# Tuning a minibinder against a YaaL family protein

The surface this binder covered ran along the helices of a YaaL family protein from a Clostridiaceae bacterium, taking in a proline-containing loop near the N-terminus and the tail of the chain. It mixed aromatic and aliphatic patches with charges of both signs. The binder had 82 residues and three helices.

Target sequence, possibly one domain of the protein: MGAELVKYGPGNSIKPKSVKRPVFRRSRASAALTCEERHIIDAALRAKEEWLEAGINFEQVTDELLVDYYTYRMKACESKYTYFLRLAKTKGLSHYLQV

Starting binder: MKKKLSPKEELRLEARASFLVPYILEKLFSEGDFDLGYFSEEQFSLIEKAAYESIKENGPEKTAENFKEFVEEIKEKLKELQ

Modelled complex:
Amino acid sequence: MGAELVKYGPGNSIKPKSVKRPVFRRSRASAALTCEERHIIDAALRAKEEWLEAGINFEQVTDELLVDYYTYRMKACESKYTYFLRLAKTKGLSHYLQV
Amino acid sequence: MKKKLSPKEELRLEARASFLVPYILEKLFSEGDFDLGYFSEEQFSLIEKAAYESIKENGPEKTAENFKEFVEEIKEKLKELQ
Repeated sequence: MGAELVKYGPGNSIKPKSVKRPVFRRSRASAALTCEERHIIDAALRAKEEWLEAGINFEQVTDELLVDYYTYRMKACESKYTYFLRLAKTKGLSHYLQV
Repeated sequence: MKKKLSPKEELRLEARASFLVPYILEKLFSEGDFDLGYFSEEQFSLIEKAAYESIKENGPEKTAENFKEFVEEIKEKLKELQ
């Protein structure tokens, strides 16, 4: 009774069809940041990119073990992004992050 | 009416919902009403839950096809959190 939930792979995209891949770029002025601040911003942006890449793979794979792998990978990447995003907010760096 | 989901099916549904979040955020920010840096954890949880519920109830294809309207519903819920 989960047939709707087990449809993965080609022909079953959850991405809006006309929407471009989200832009994951650091805002300007990174040279004015300390090394620690730059590291936090870079880590958040990289985690976001890894999250999107894992999701793209999740949509494309059909093997049950690969679906499981990318399911866990997406959850891990989201947690990593959330952690660095929270850290950036705590340090007043949020304006350097783009969606 | 609601289906019972195994733990594995729950995790997969959460992953599908998680994949939509960047697209929801992009839409919210492109319209200028929201700033990523100021979303609380409660607001992010609302977004994830809305994606989860839509995929669970309507399926991924209908959620994607009606994405503009889906995001408008999320905007209304985010304003109610004020």

Every structure and outcome here was computed rather than measured. A script chose the mutations, all in the binder, and each variant was built on and compared with the current lead, initially the starting design.

## 1. F67M

F67, in the binder's third helix, rested against target P16. The predicted call on F67M was no real difference.

Methionine found no lasting partner, and binder Y23 lost target K15 and V19. These contacts were apparently dispensable, though the lead kept phenylalanine.

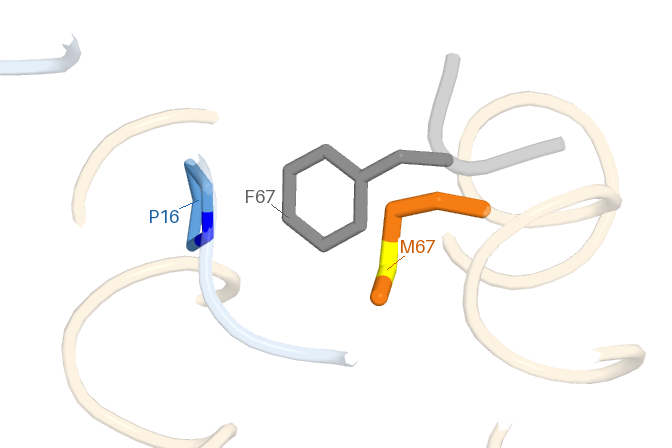
F67M beside target P16, with the old side chain gray, the new one orange and target residues blue, as in all the close-ups. Each close-up shows one of several predicted models, with close polar atoms joined by dashes; the text follows the consensus of the predictions, so the two can differ.

## 2. R12E

R12, in the first helix, lay against target V67. R12E made the binder far less sticky in the prediction.

No reliable binding arrangement emerged. Target E64 and D68 flank V67, so a negative charge here probably met repulsion where arginine had been welcome.

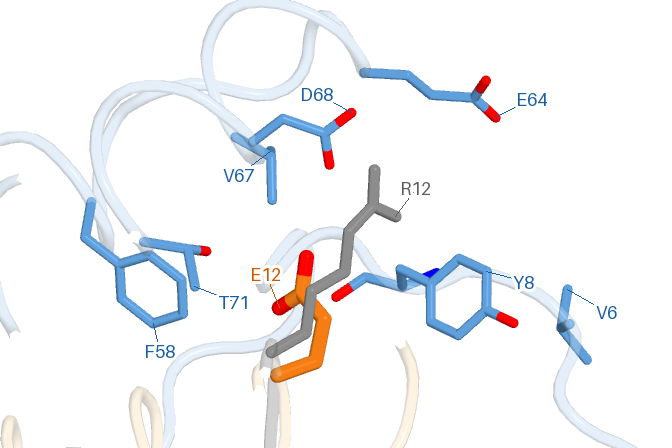
R12E with target residues including E64, V67 and D68.

## 3. E26D + E48R

E26, in the first helix, only grazed target V23 and V99. E48, in the second, sat close to another negative charge, target E78. With E26D + E48R, the binder was predicted to grip more tightly.

R48 formed a salt bridge with E78, and D26 settled against target P22, while binder F19 lost target M74. Turning repulsion into attraction is an appealing explanation, but neither mutation was tested alone. This variant became the current lead.

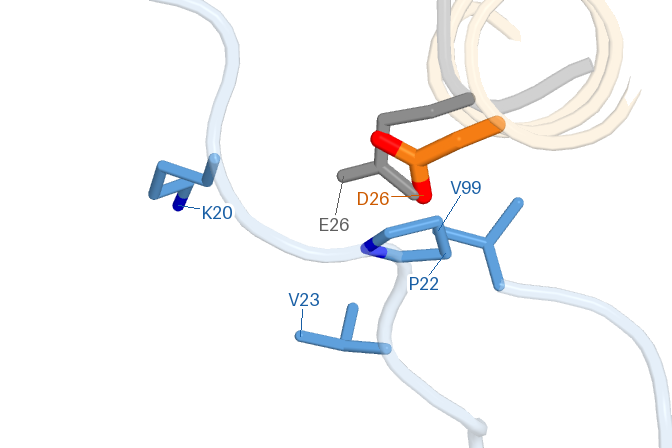
E26D among target K20, P22, V23 and V99.

## 4. Y23F + L36F

Y23, in the first helix, touched target K15, P16, P22 and L52. L36, in the loop after it, nestled against target L85, L97 and Q98, with a backbone hydrogen bond to Q98. Given Y23F + L36F, the model expected greatly diminished binding.

F23 kept only L52. F36 lost L85 and the hydrogen bond, and binder F34 lost its own backbone bond to Q98. Either the missing hydroxyl or the bulkier loop residue could have been responsible.

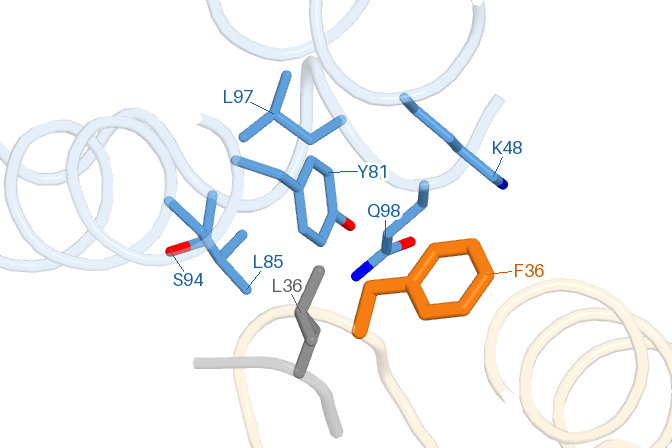
L36F with target residues including L85, L97 and Q98.

## 5. L36Y + A64I

L36 again started against target L85, L97 and Q98, while A64, in the third helix, skimmed target residues S13 to K17. Predicted recognition of the target was far poorer with L36Y + A64I.

The binder changed position. Y36 left leucine's partners to touch and hydrogen-bond with target K48, I64 held no consistent contact, and the first helix lost contacts with target I14 and P16. One or both larger side chains may have failed to fit.

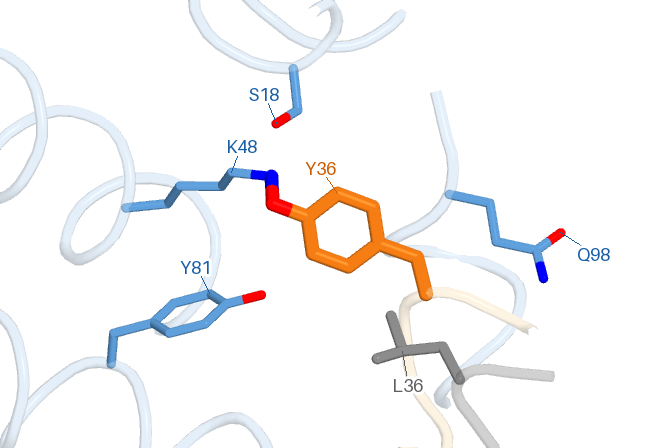
L36Y with target S18, K48, Y81 and Q98, the old binder laid onto the new pose.

## 6. D26F + E41Q

D26 leaned on target P22, and E41, in the second helix, made a salt bridge with target R86. Modelled binding deteriorated sharply after D26F + E41Q.

The model could not place the binder with confidence. The pair removed two negative charges near basic target residues and added a large ring, and those effects could not be separated.

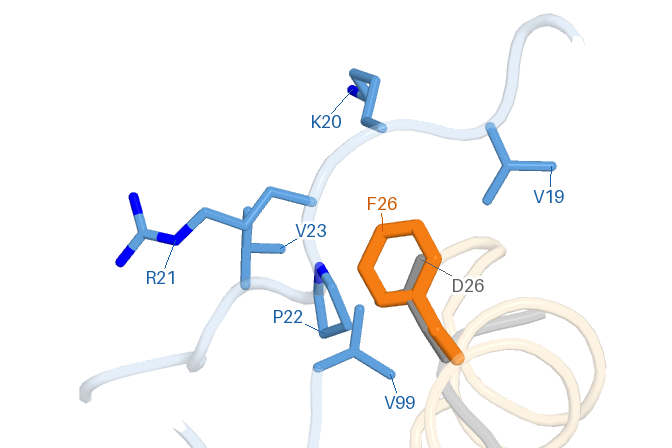
D26F near target K20, R21, P22 and V23, the variant laid onto the earlier design's pose.

## 7. P22A + A64I

Binder P22, in the first helix, sat against target W51 and L52, while A64 lay just beside the target's N-terminal loop. The predicted call on P22A + A64I was far worse.

A22 kept only W51, I64 again had no stable partner, and the binder moved. Some new contacts formed, but binder S18 lost its hydrogen bond to W51. Both variants containing A64I had displaced the binder, which suggested crowding at position 64 without clearing P22A.

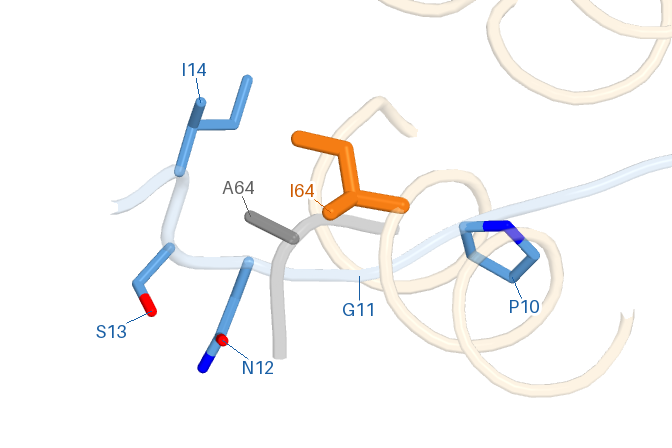
A64I beside target residues P10 to I14, the old binder laid onto the new pose.

## 8. F19Y

F19, midway along the first helix, touched target I14, K15, G55, I56 and E59. F19Y made the binder stickier in the prediction.

Tyrosine stayed against G55 and E59, and its hydroxyl allowed a hydrogen bond to E59. Although the ring touched fewer residues, a polar tip probably suited this acidic neighbor. The bond did not appear in every later model, so that explanation is tentative. F19Y joined the lead.

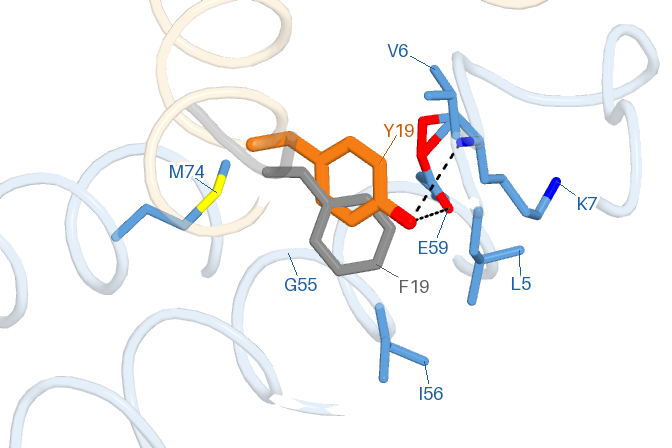
F19Y with target residues including G55, I56 and E59.

## 9. D26S + E61Q

D26 contacted target P22, and E61, in the third helix, contacted target I14. With D26S + E61Q, the binder was expected to grip more loosely than the current lead.

Serine hardly reached P22, and Q61 had no persistent partner. Losing negative charge near target K20 and K48 may have mattered, but the change at 61 could also have contributed.

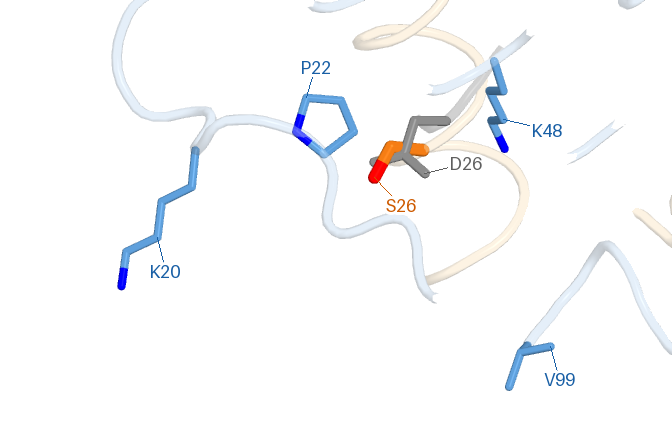
D26S among target K20, P22, K48 and V99.

## 10. R16K + K27H

Both positions lay in the first helix, where R16 rested against target Y8 and F58 and K27 had no regular partner. Given R16K + K27H, the model expected improved binding.

K16 kept Y8 and F58, added target I14, hydrogen-bonded to the backbone of target G9 and N12, and formed a salt bridge with target E59. Binder L5 and R12 also reached Y8, and binder E9 reached target L5. H27 remained unengaged. Lysine's compact charged tip plausibly fitted better between loop and helix, although its effect was not isolated. Both mutations entered the lead.

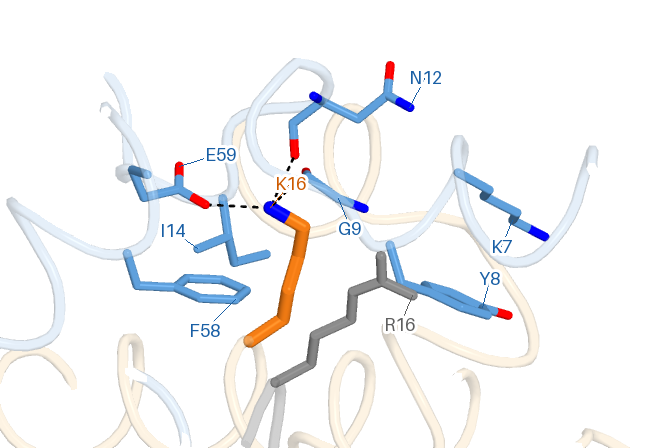
R16K with target residues including Y8, G9, N12, I14, F58 and E59.

## 11. V21L

V21, in the first helix, touched target W51. With V21L, predicted recognition was about equal to that of the current lead.

Leucine covered the same tryptophan, which seemed to accept either aliphatic side chain. Several recently gained contacts with target L5 and Y8 disappeared without an evident net cost. The lead kept valine.

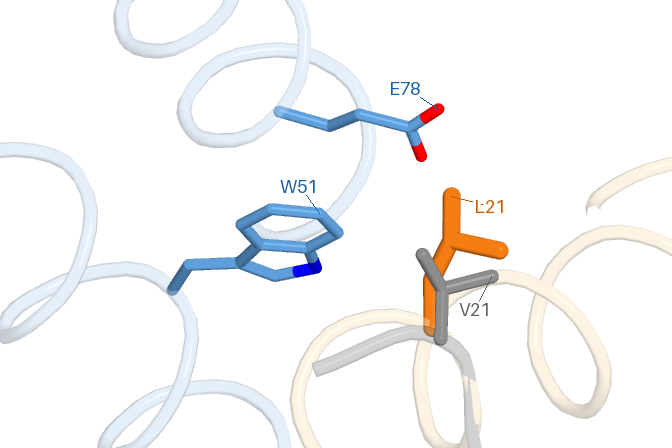
V21L beside target W51 and E78.

## 12. F44W

F44, in the second helix, lay against target L85. Modelled binding deteriorated greatly after F44W.

Tryptophan touched target T82 instead, and distant contacts with target L5 and Y8 vanished. The larger ring was probably difficult to accommodate without disturbing how the binder sat.

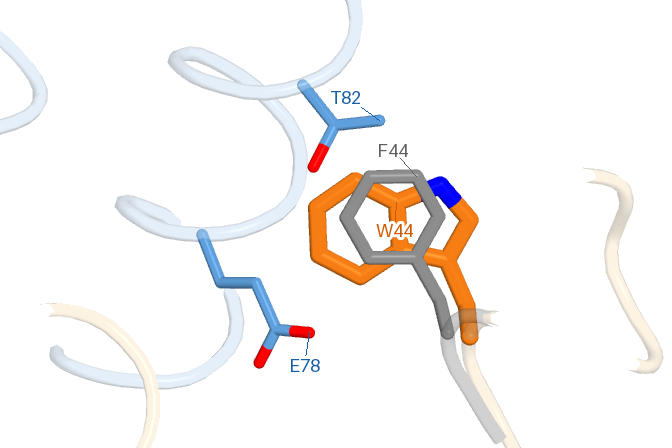
F44W with target E78 and T82, the old binder laid onto the new pose.

## 13. K8R + F44W

K8, early in the first helix, touched target L5 and formed salt bridges with target E64 and D68. F44 had its contact with target L85. The predicted call on K8R + F44W was worse.

R8 preserved both salt bridges but lost L5. W44 reached target Y81 and retained L85, so keeping that contact was not enough. The drop was milder than with F44W alone, but arginine was never tried by itself.

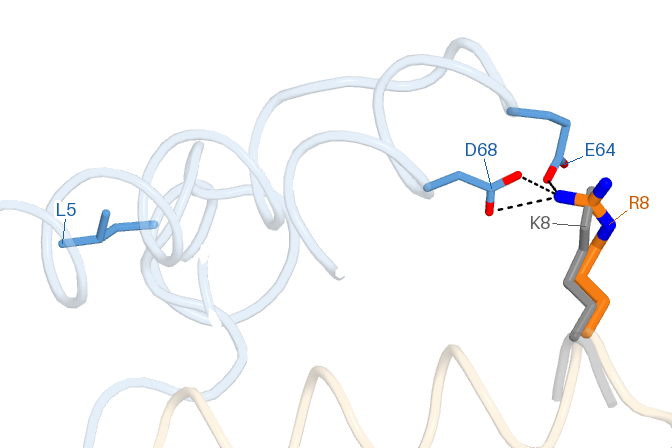
K8R with target L5, E64 and D68.

## 14. D35E + F44W

D35, in the loop between the first two helices, only brushed target Q98, while F44 rested on target L85. D35E + F44W left the binder far less sticky in the prediction.

E35 gained a salt bridge with target K89, and W44 touched target T82 and L85, but binder K8 lost its bridge to target D68. Tryptophan had now accompanied a decline with three different sets of partners, pointing to its bulk as the likely problem.

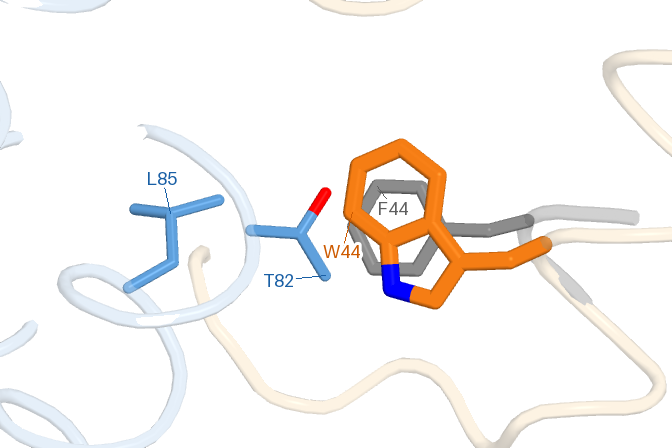
F44W with target T82 and L85, the old binder laid onto the new pose.

## 15. L13V + E14D

In the first helix, L13 touched target Y8, and E14 formed a salt bridge with target K75. With L13V + E14D, the binder was predicted to grip about as tightly as the current lead.

Both shorter side chains kept their partners, suggesting that chemical character mattered more than length here. Binder K16 lost its bridge to target E59 with no clear penalty. Neither mutation was kept.

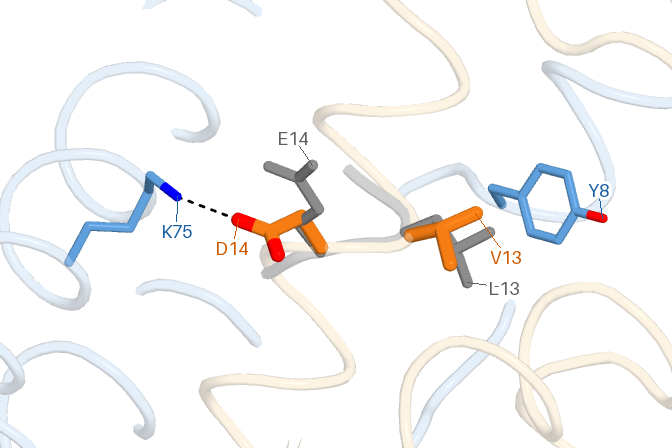
L13V + E14D with target Y8 and K75.

## 16. V21F + A64L

V21 sat against target W51, and A64 now touched target I14. Given V21F + A64L, the model expected diminished binding.

F21 added target E78 and L64 added target L5, while binder L5 and K16 both lost target Y8. Extra bulk may have made new contacts at the expense of the overall fit. This agreed with the earlier enlargements at 64, though F21 could have shared the blame.

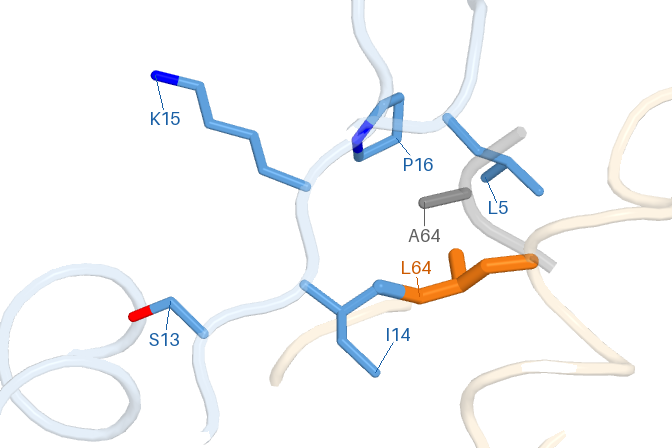
A64L with target L5 and residues S13 to P16.

## 17. D35E

D35 made only glancing contact with target Q98. Predicted recognition was poorer with D35E alone.

E35 found no lasting partner, and the earlier bridge to target K89 did not recur. Binder F29 moved from Q98 to target V99, and binder F34 lost its backbone bond to Q98. Aspartate may have helped shape the loop, an indirect role that its own contacts would not reveal.

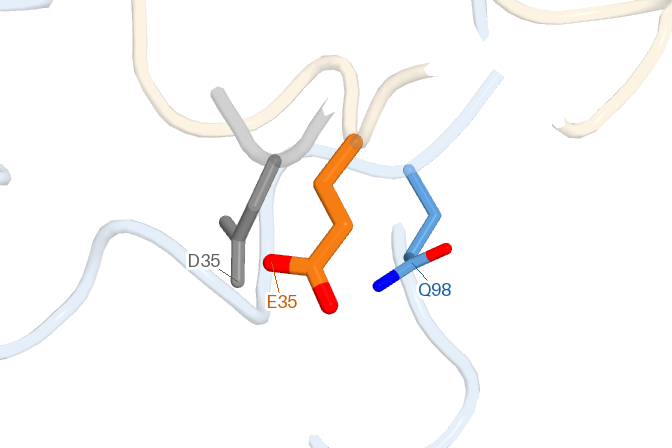
D35E near target Q98.

## The overall best design

The best design came from variant 10 and carried R16K + F19Y + E26D + K27H + E48R. Its predicted binding was far better than that of the starting design, and its interface was modelled with confidence.

Final binder: MKKKLSPKEELRLEAKASYLVPYILDHLFSEGDFDLGYFSEEQFSLIRKAAYESIKENGPEKTAENFKEFVEEIKEKLKELQ

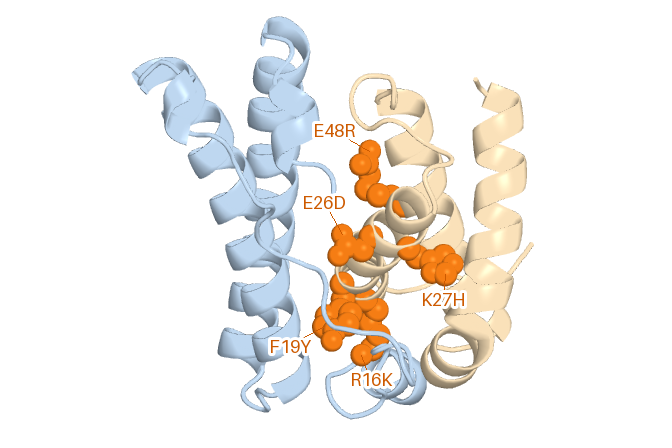
The whole final complex, with the target pale blue, the binder pale orange and side chains that differ from the start as orange spheres.

## What this target wants

The predictions favored a first helix that matched the target's charges. Binder K8 and R12 faced the acidic patch of target E64 and D68, K16 reached E59 and the loop backbone, and an acid at 14 met K75. In the final model, binder D26 paired with target K48, while the second helix's E41 and R48 paired with target R86 and E78.

Between these charges, the models favored tyrosine at 19 beside target G55 and E59. Target W51 was covered by binder S18, P22 and a modest aliphatic residue at 21, with binder Y23 against target P16 and P22. Farther along, binder L36 and F44 shared target L85, and the binder's loop backbone bonded to target K89, S94 and Q98. Position 67 tolerated methionine, and 13 and 14 tolerated shorter side chains.

The clearest things to avoid, by prediction, were glutamate at 12, tryptophan at 44 and glutamate at 35. Aromatics at 36, larger residues at 64 and loss of the acid at 26 also looked unfavorable, though each was tested only alongside another mutation. Overall, the predictions favored complementary charge and well-placed polar groups over added bulk.